Engineer: What is the target, and what is the starting binder?

Analyst: The target is phospho-2-dehydro-3-deoxyheptonate aldolase from Morganellaceae, possibly a single domain of it. The binder is a 65-residue minibinder.

Target sequence: MYISHEALLLPYEEAMTRQDSSDHKWYNCSAHMVWVGERTRNIDQAHIEYLRGIENPIGIKCGPKMTGDLLIKLISKLNPNQELGKIILIVRMGIDVIKEKLPMLLEAVKYHGSPVIWMIDPMHGNTKSASNGYKTRYFSDVYNEVIQFLDILKASKVHPGGIHLEMTGQDVTECTGGLQEINANDIPHKYQTLCDPRLNRMQSLELAYLFGKNWQ

Starting binder sequence: GKGRERIKTVYIIWIDENIDESEVGKEEIVEFFDPEDKLNVEIRMYVYKEGNTAFADVPVIFEKP

This is the structural model for those sequences.
């Protein structure tokens, strides 16, 4: 019943057939991280002109269903003048999908030639349900997706731009694993998020270290 | 600097609608030795806010002892 990898299941058949379903918005919500990415597919001319005119970089979330054709259309609409640093591509596919899907997007963007910054979001594609019913993320999945992202970019001679995380400076127990070896029984002890499970202080420092160590 | 090698600035974008304001403006510095690579490691984490978006600038510095 509960497929623990719902973010990795490409067909959300119930969510895709219900236009008012929050699951449909869920599938698109990762494009809203810094900017309204849910509306990226349906951006009208007024939204495009607004986003084109802001000074901040524009984030485009690249989930498992993103295609090269759609991605190039979005980049062309949002950065017609090919300004450096304007477009940030935030990869959020999950550990099981990234190796198959990311190379196709890299190739499309490379052929198109527009300047982009590539970032990894190892969080949103890796949300699981623990046996006790809490939403969690395994630190190993999070860091393995980061490593796969870095390896794929290196093979394509593309520089990685950074990491998009959900984290806190508090010592919460929302995600399992890491150096503290938080397990499922520990999750309820300090579960404080109102939304998605966050990396705690130690997990965030560990991931930052691993990212820096694997940077080329 | 004694052979310090800065490996890059890690760009972490934290997007949370329930941003804890107590974490904004805090700087944390953590230092340790990596015995595998035989390097000193310094991680700095500074959380700042621009508009409604929280950002962290997290340089990870690898340095010969």
């Amino acid at each position: 019943m509960y497929i623990s990898h719902e973010a990795l299941l490409l067909p959300y058949e119930e969510a895709m057939t219900r236009q008012d379903s929050s699951d449909h918005k869920w599938y698109n919500c990762s494009a809203h991280m810094v900017w309204v990415g849910e509306r990226t597919r349906n951006i009208d001319q007024a939204h495009i002109e607004y986003l084109r005119g802001i000074e901040n970089p524009i984030g485009i979330k690249c989930g498992p269903k993103m295609t090269g054709d759609l991605l190039i259309k979005l980049i062309s609409k949002l950065n017609p003048n090919q300004e450096l640093g304007k477009i940030i591509l935030i990869v959020r596919m999950g550990i099981d999908v990234i190796k198959e899907k990311l190379p196709m997007l890299l190739e499309a963007v490379k052929y198109h030639g527009s300047p982009v910054i590539w970032m990894i979001d190892p969080m949103h594609g890796n949300t699981k349900s623990a046996s006790n019913g809490y939403k969690t993320r395994y630190f190993s999945d999070v860091y393995n997706e980061v490593i796969q992202f870095l390896d794929i970019l290196k093979a394509s001679k593309v520089h990685p731009g950074g990491i998009h995380l959900e984290m806190t400076g508090q010592d919460v127990t929302e995600c399992t694993g890491g150096l503290q070896e938080i397990n499922a029984n520990d999750i309820p002890h300090k579960y404080q998020t109102l939304c998605d499970p966050r990396l705690n202080r130690m997990q965030s420092l560990e991931l930052a270290y691993l990212f820096g160590k694997n940077w080329q | 600097g004694k052979g310090r090698e800065r490996i890059k600035t890690v760009y972490i974008i934290w997007i949370d609608e329930n941003i804890d304001e107590s974490e904004v403006g805090k700087e944390e510095i953590v230092e340790f030795f990596d015995p595998e690579d035989k390097l000193n490691v310094e991680i700095r984490m500074y959380v700042y806010k621009e508009g409604n978006t929280a950002f962290a600038d997290v340089p990870v510095i690898f340095e010969k002892p």

Everything said here about structures and effects is a structural model's prediction: likely, but not verified by experiment.

Engineer: How does the starting design sit?

Analyst: Its first strand runs along the target's I163 and H164, where binder I13 makes a backbone-to-backbone H-bond with I163. Binder V10 rests on target F211 and G212. Further along, binder F32, V41, I43 and F62 gather around target Y209. Acidic binder residues complete the picture: E28 forms a salt bridge with target R201, while D34, E36 and D37 do so with target K213. This design is the first baseline.

Engineer: Take K8->R, near the start of strand 1. What does K8 do before the edit?

Analyst: It only grazes target W215. With the edit, predicted affinity is essentially unchanged, so the baseline stays. R8 lies against target G212 and W215, and its side chain H-bonds to the backbone of W215. Both residues are positively charged, which may be why the swap matters so little.

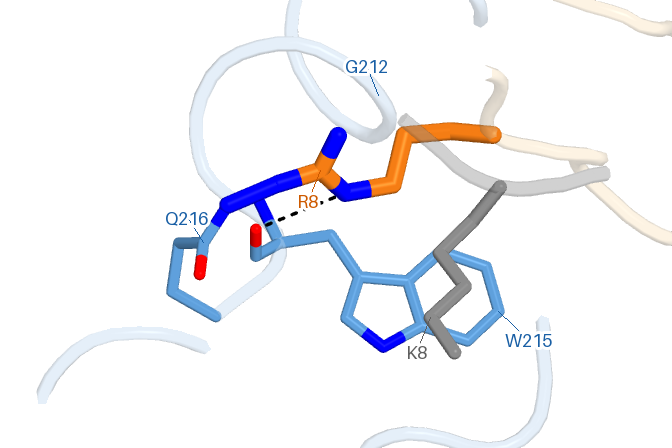
K8->R on the binder, with the old side chain in gray, the new one in orange, and target residues G212, W215 and Q216 in blue. Here and below, any dashes link polar atoms that lie close in one sampled model; the text follows the consensus of the predictions, so the two can differ.

Engineer: Next is V30->A on strand 2. What does V30 touch?

Analyst: Target L205, through a nonpolar contact. The variant is predicted to bind worse, and V30 stays. The model doesn't place the variant reliably, so its new contacts can't be read. Alanine's smaller side chain probably covers L205 less well.

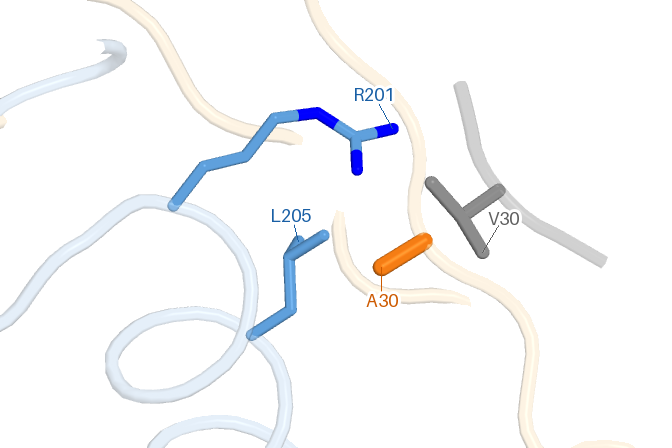
V30->A, with the variant laid onto the earlier design's pose beside target residues R201 and L205.

Engineer: Now two edits together, K8->F + I15->L, both on strand 1.

Analyst: K8 grazes target W215, and I15 sits against target H164. The pair is a much poorer predicted binder and is dropped. No dependable pose comes with it, and nothing here separates the two edits. One possible factor is that phenylalanine removes the positive charge that K8->R keeps.

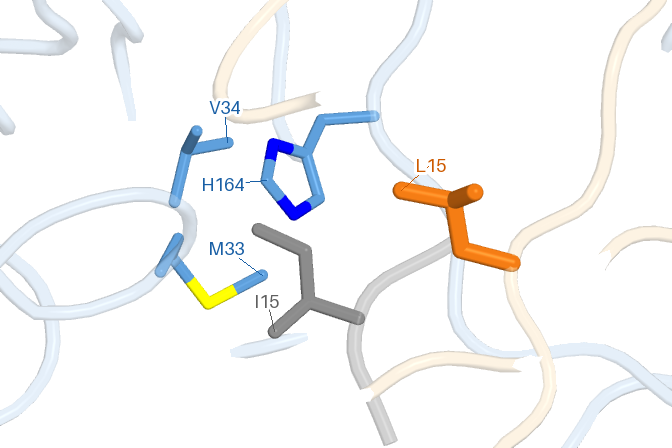
I15->L, with the variant laid onto the earlier design's pose beside target residues M33, V34 and H164.

Engineer: Then W14->F + F62->P. Where are those two?

Analyst: W14 is on strand 1, just brushing target L165 and M167. F62 is on strand 4, against target Y209, G212 and K213. Predicted binding is far weaker with both edits, so neither is kept. The variant's contacts are unresolved. Proline gives up the aromatic ring that F62 lays on Y209, a plausible part of the loss, but the share of each edit is unknown.

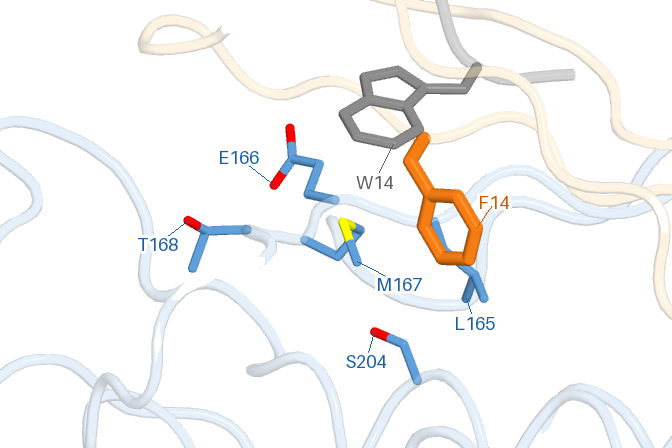
W14->F, shown with target residues L165, E166, M167, T168 and S204.

Engineer: What about E28->A + V30->M, on strand 2?

Analyst: E28 pairs its negative charge with target R201, and V30 covers target L205. Predicted affinity decreases, and the baseline is unchanged. The model again settles on no clear arrangement. Alanine can't form the salt bridge, which likely hurts, though this pair alone can't say how much the methionine adds.

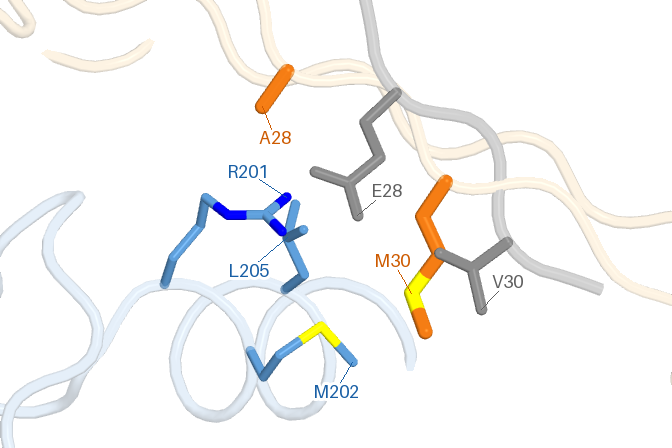
V30->M and E28->A, shown with target residues R201, M202 and L205.

Engineer: And V60->L, on strand 4?

Analyst: V60 rests on target A208. The variant is predicted to bind much more weakly, so valine remains. Its new contacts can't be trusted. Leucine is larger, and the space beside A208 may not suit the extra bulk.

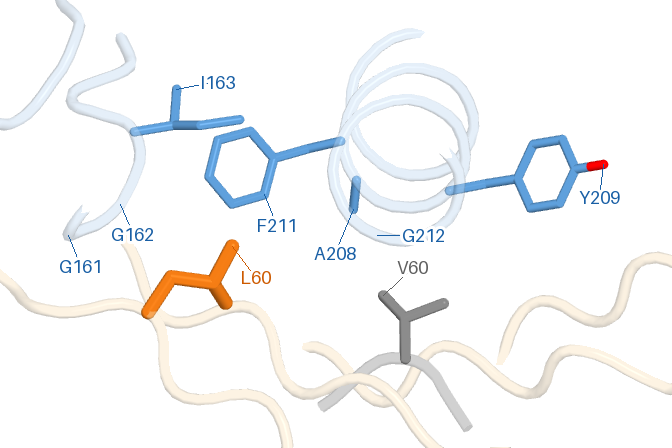
V60->L, with the variant laid onto the earlier design's pose beside target residues G161, G162, I163, A208, Y209, F211 and G212.

Engineer: Here is E28->A by itself, with V30 left alone.

Analyst: That tests the salt bridge to target R201 directly. The variant is a poorer predicted binder, and E28 stays. The pose is too uncertain to describe, but losing the negative charge opposite R201 is a sufficient explanation. The edit is harmful on its own, without V30->M.

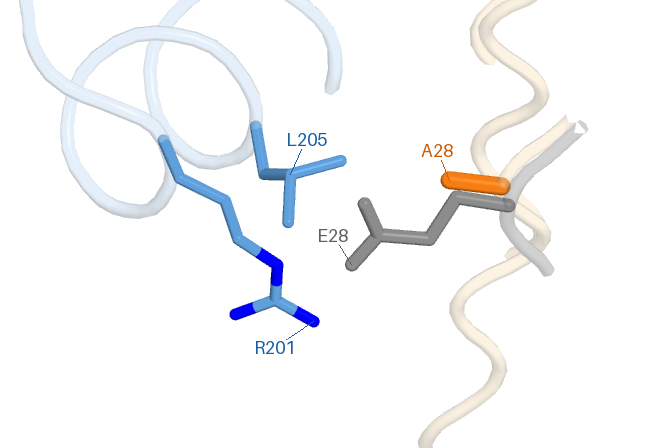
E28->A, with the variant laid onto the earlier design's pose beside target residues R201 and L205.

Engineer: M45->F comes next, on strand 3.

Analyst: M45 lies against target M167. Predicted binding is much weaker with phenylalanine, and the edit is discarded. There is no reliable view of the new side chain. A rigid ring in place of a flexible chain may fit poorly against M167.

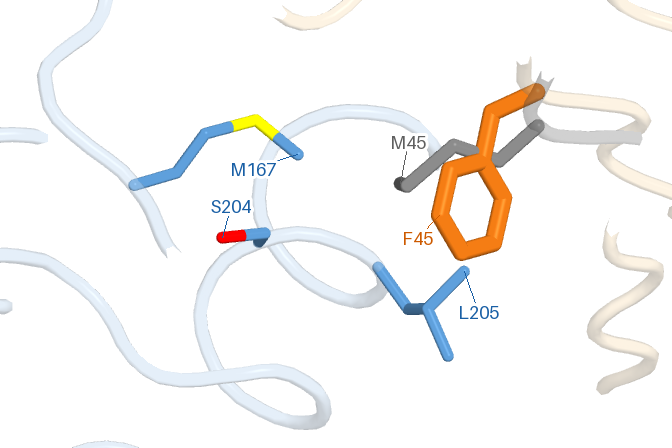
M45->F, with the variant laid onto the earlier design's pose beside target residues M167, S204 and L205.

Engineer: Back to strand 1, with V10->L.

Analyst: V10 touches target F211 and G212. This variant is predicted to bind better, so L10 is carried forward into a new baseline. L10 now reaches target I163, A208 and F211, while binder I12 gains contact with target M167. The longer nonpolar side chain probably covers more of this greasy patch. The whole pose also shifts, leaving binder D16 close to target E166, two like charges.

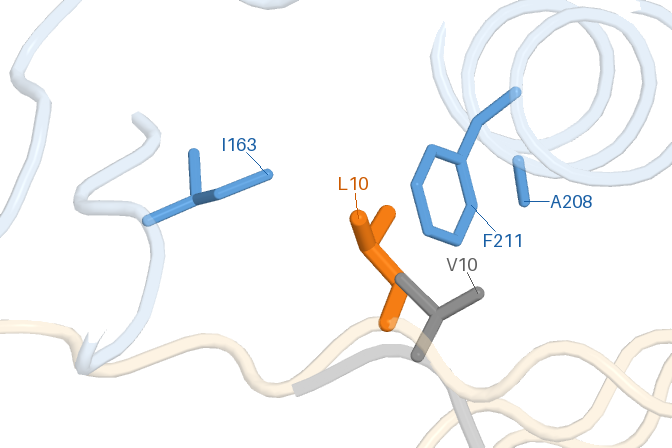
V10->L, with the old binder laid onto the new pose beside target residues I163, A208 and F211.

Engineer: With L10 in place, what of G51->A, in a loop?

Analyst: G51 has only slight contact with target H32. Even so, the variant is predicted to bind far worse, and glycine stays. No steady pose emerges, and the contacts don't explain so large a drop. Perhaps the loop has no room for even a methyl group.

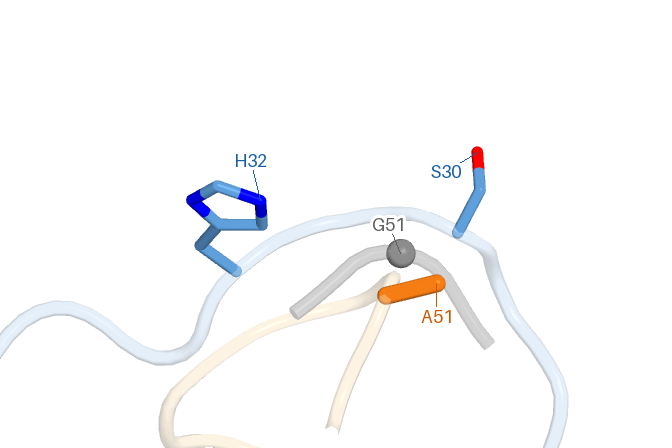
G51->A, with the variant laid onto the earlier design's pose beside target residues S30 and H32.

Engineer: Now a strand 1 pair, I13->P + D16->I.

Analyst: I13 touches target M119, and its backbone H-bonds with target I163 and H164. D16 sits near target E166. The pair is predicted to bind more tightly, and both edits join the baseline. P13 keeps the backbone H-bond with I163 and now meets target W26 and G162, while I16 rests on target M167. Replacing D16 removes a like charge near E166 and adds a nonpolar contact, which may help. The edits are never separated, though, so the credit can't be divided.

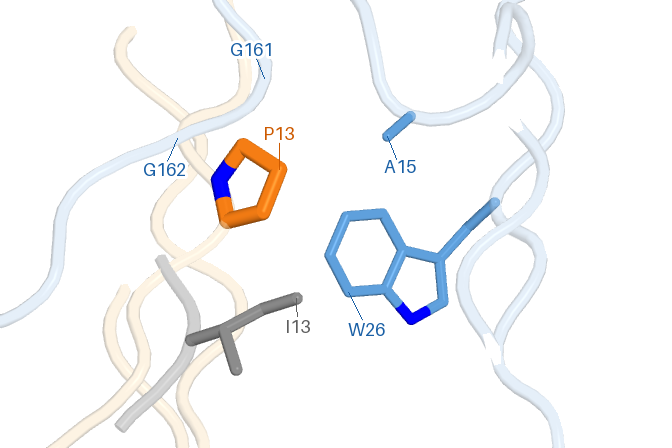
I13->P, with the old binder laid onto the new pose beside target residues A15, W26, G161 and G162.

Engineer: On that baseline, Y11->N + N18->D.

Analyst: Y11 lies on target W26, and N18 H-bonds to target E166. Predicted affinity barely moves, so the baseline stands. N11 has no lasting contact with the target, and D18 puts a negative charge near E166. Binder I12 and W14 pick up new contacts in the shifted pose, which may offset those losses.

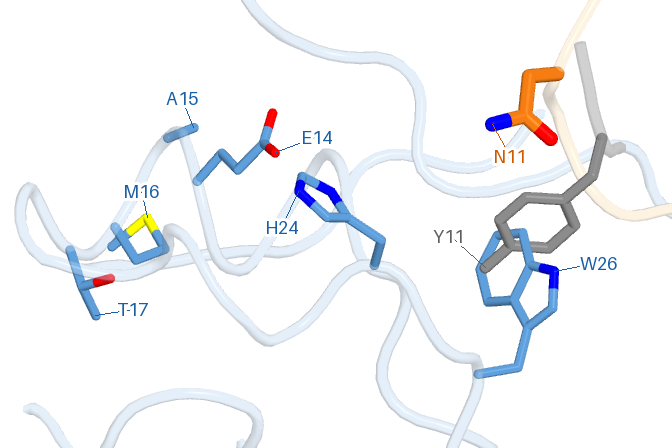
Y11->N, shown with target residues E14, A15, M16, T17, H24 and W26.

Engineer: E28 again, this time E28->N.

Analyst: In the baseline, E28 still holds its salt bridge with target R201. The variant is a poorer predicted binder and is set aside. N28 does H-bond to R201 and rest against it, but it is neutral. An H-bond without the opposite charge seems not to be enough.

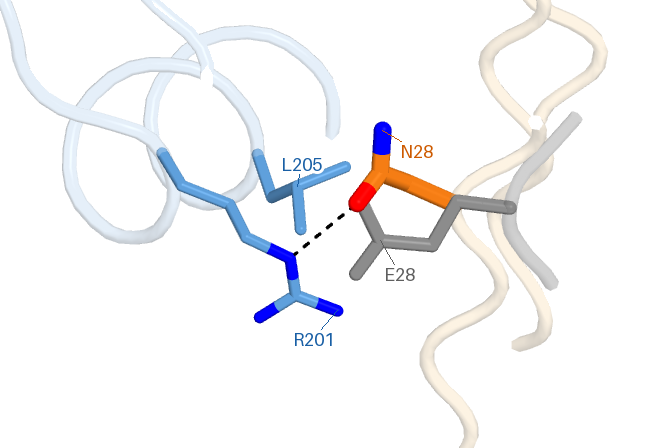
E28->N, shown with target residues R201 and L205.

Engineer: And I19->V + V60->I?

Analyst: I19, in a loop, hardly meets target M167 and T168; V60 covers target A208. Predicted binding is weaker, and neither edit is kept. I60 still touches A208, but binder L10 loses target F211 as the pose shifts. Added bulk at position 60 may again be the problem, though I19->V can't be ruled out.

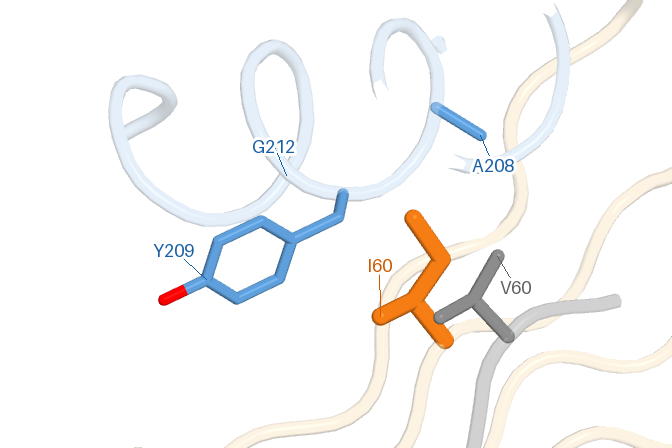
V60->I, shown with target residues A208, Y209 and G212.

Engineer: The last edit is L10->V, which restores the starting residue.

Analyst: L10 now touches target T17, F211, G212 and W215. Predicted affinity increases, so V10 returns to the baseline. It keeps F211, G212 and W215 and gives up only T17. Since leucine does better in the first pose and valine in this one, the preferred size probably depends on how the strand lies.

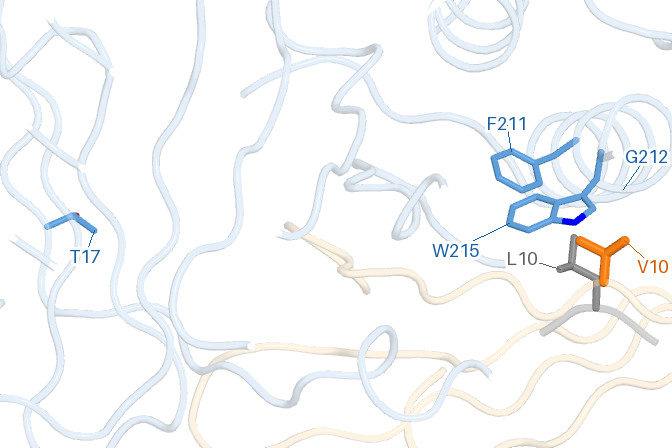
L10->V, shown with target residues T17, F211, G212 and W215.

Engineer: So where does the design end up?

Analyst: This last variant is the overall best, predicted to bind far better than the start. It differs from the start only by I13->P + D16->I.

Final binder sequence: GKGRERIKTVYIPWIIENIDESEVGKEEIVEFFDPEDKLNVEIRMYVYKEGNTAFADVPVIFEKP

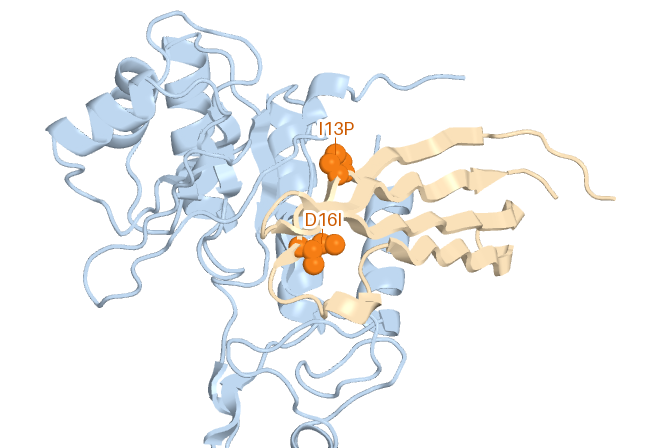
The whole final complex, with the target in pale blue, the binder in pale orange, and the side chains that differ from the start as orange spheres.

Engineer: What does this target want from a binder?

Analyst: The predictions favor a nonpolar first strand that pairs with target I163 and L165 through its backbone. Position 10 needs a mid-sized nonpolar side chain against F211, with valine or leucine chosen to suit the pose. Proline at 13 and isoleucine at 16 are favored together, on G161, G162 and M167. At position 8, lysine and arginine look interchangeable.

On strand 2, position 28 needs a negative charge for R201: alanine and asparagine both fall short. Position 30 favors valine over alanine against L205. Valine also looks best at 60, beside A208; leucine is clearly disfavored, and isoleucine is doubtful. Methionine at 45 and glycine at 51 are best left alone.

The aromatic and nonpolar cluster around Y209 and the acidic residues facing K213 persist in the final model, but they are largely untested. Avoid losing the charge at 28 or adding bulk at 60, and treat W14->F + F62->P and K8->F + I15->L as warnings about pairs, not verdicts on single residues.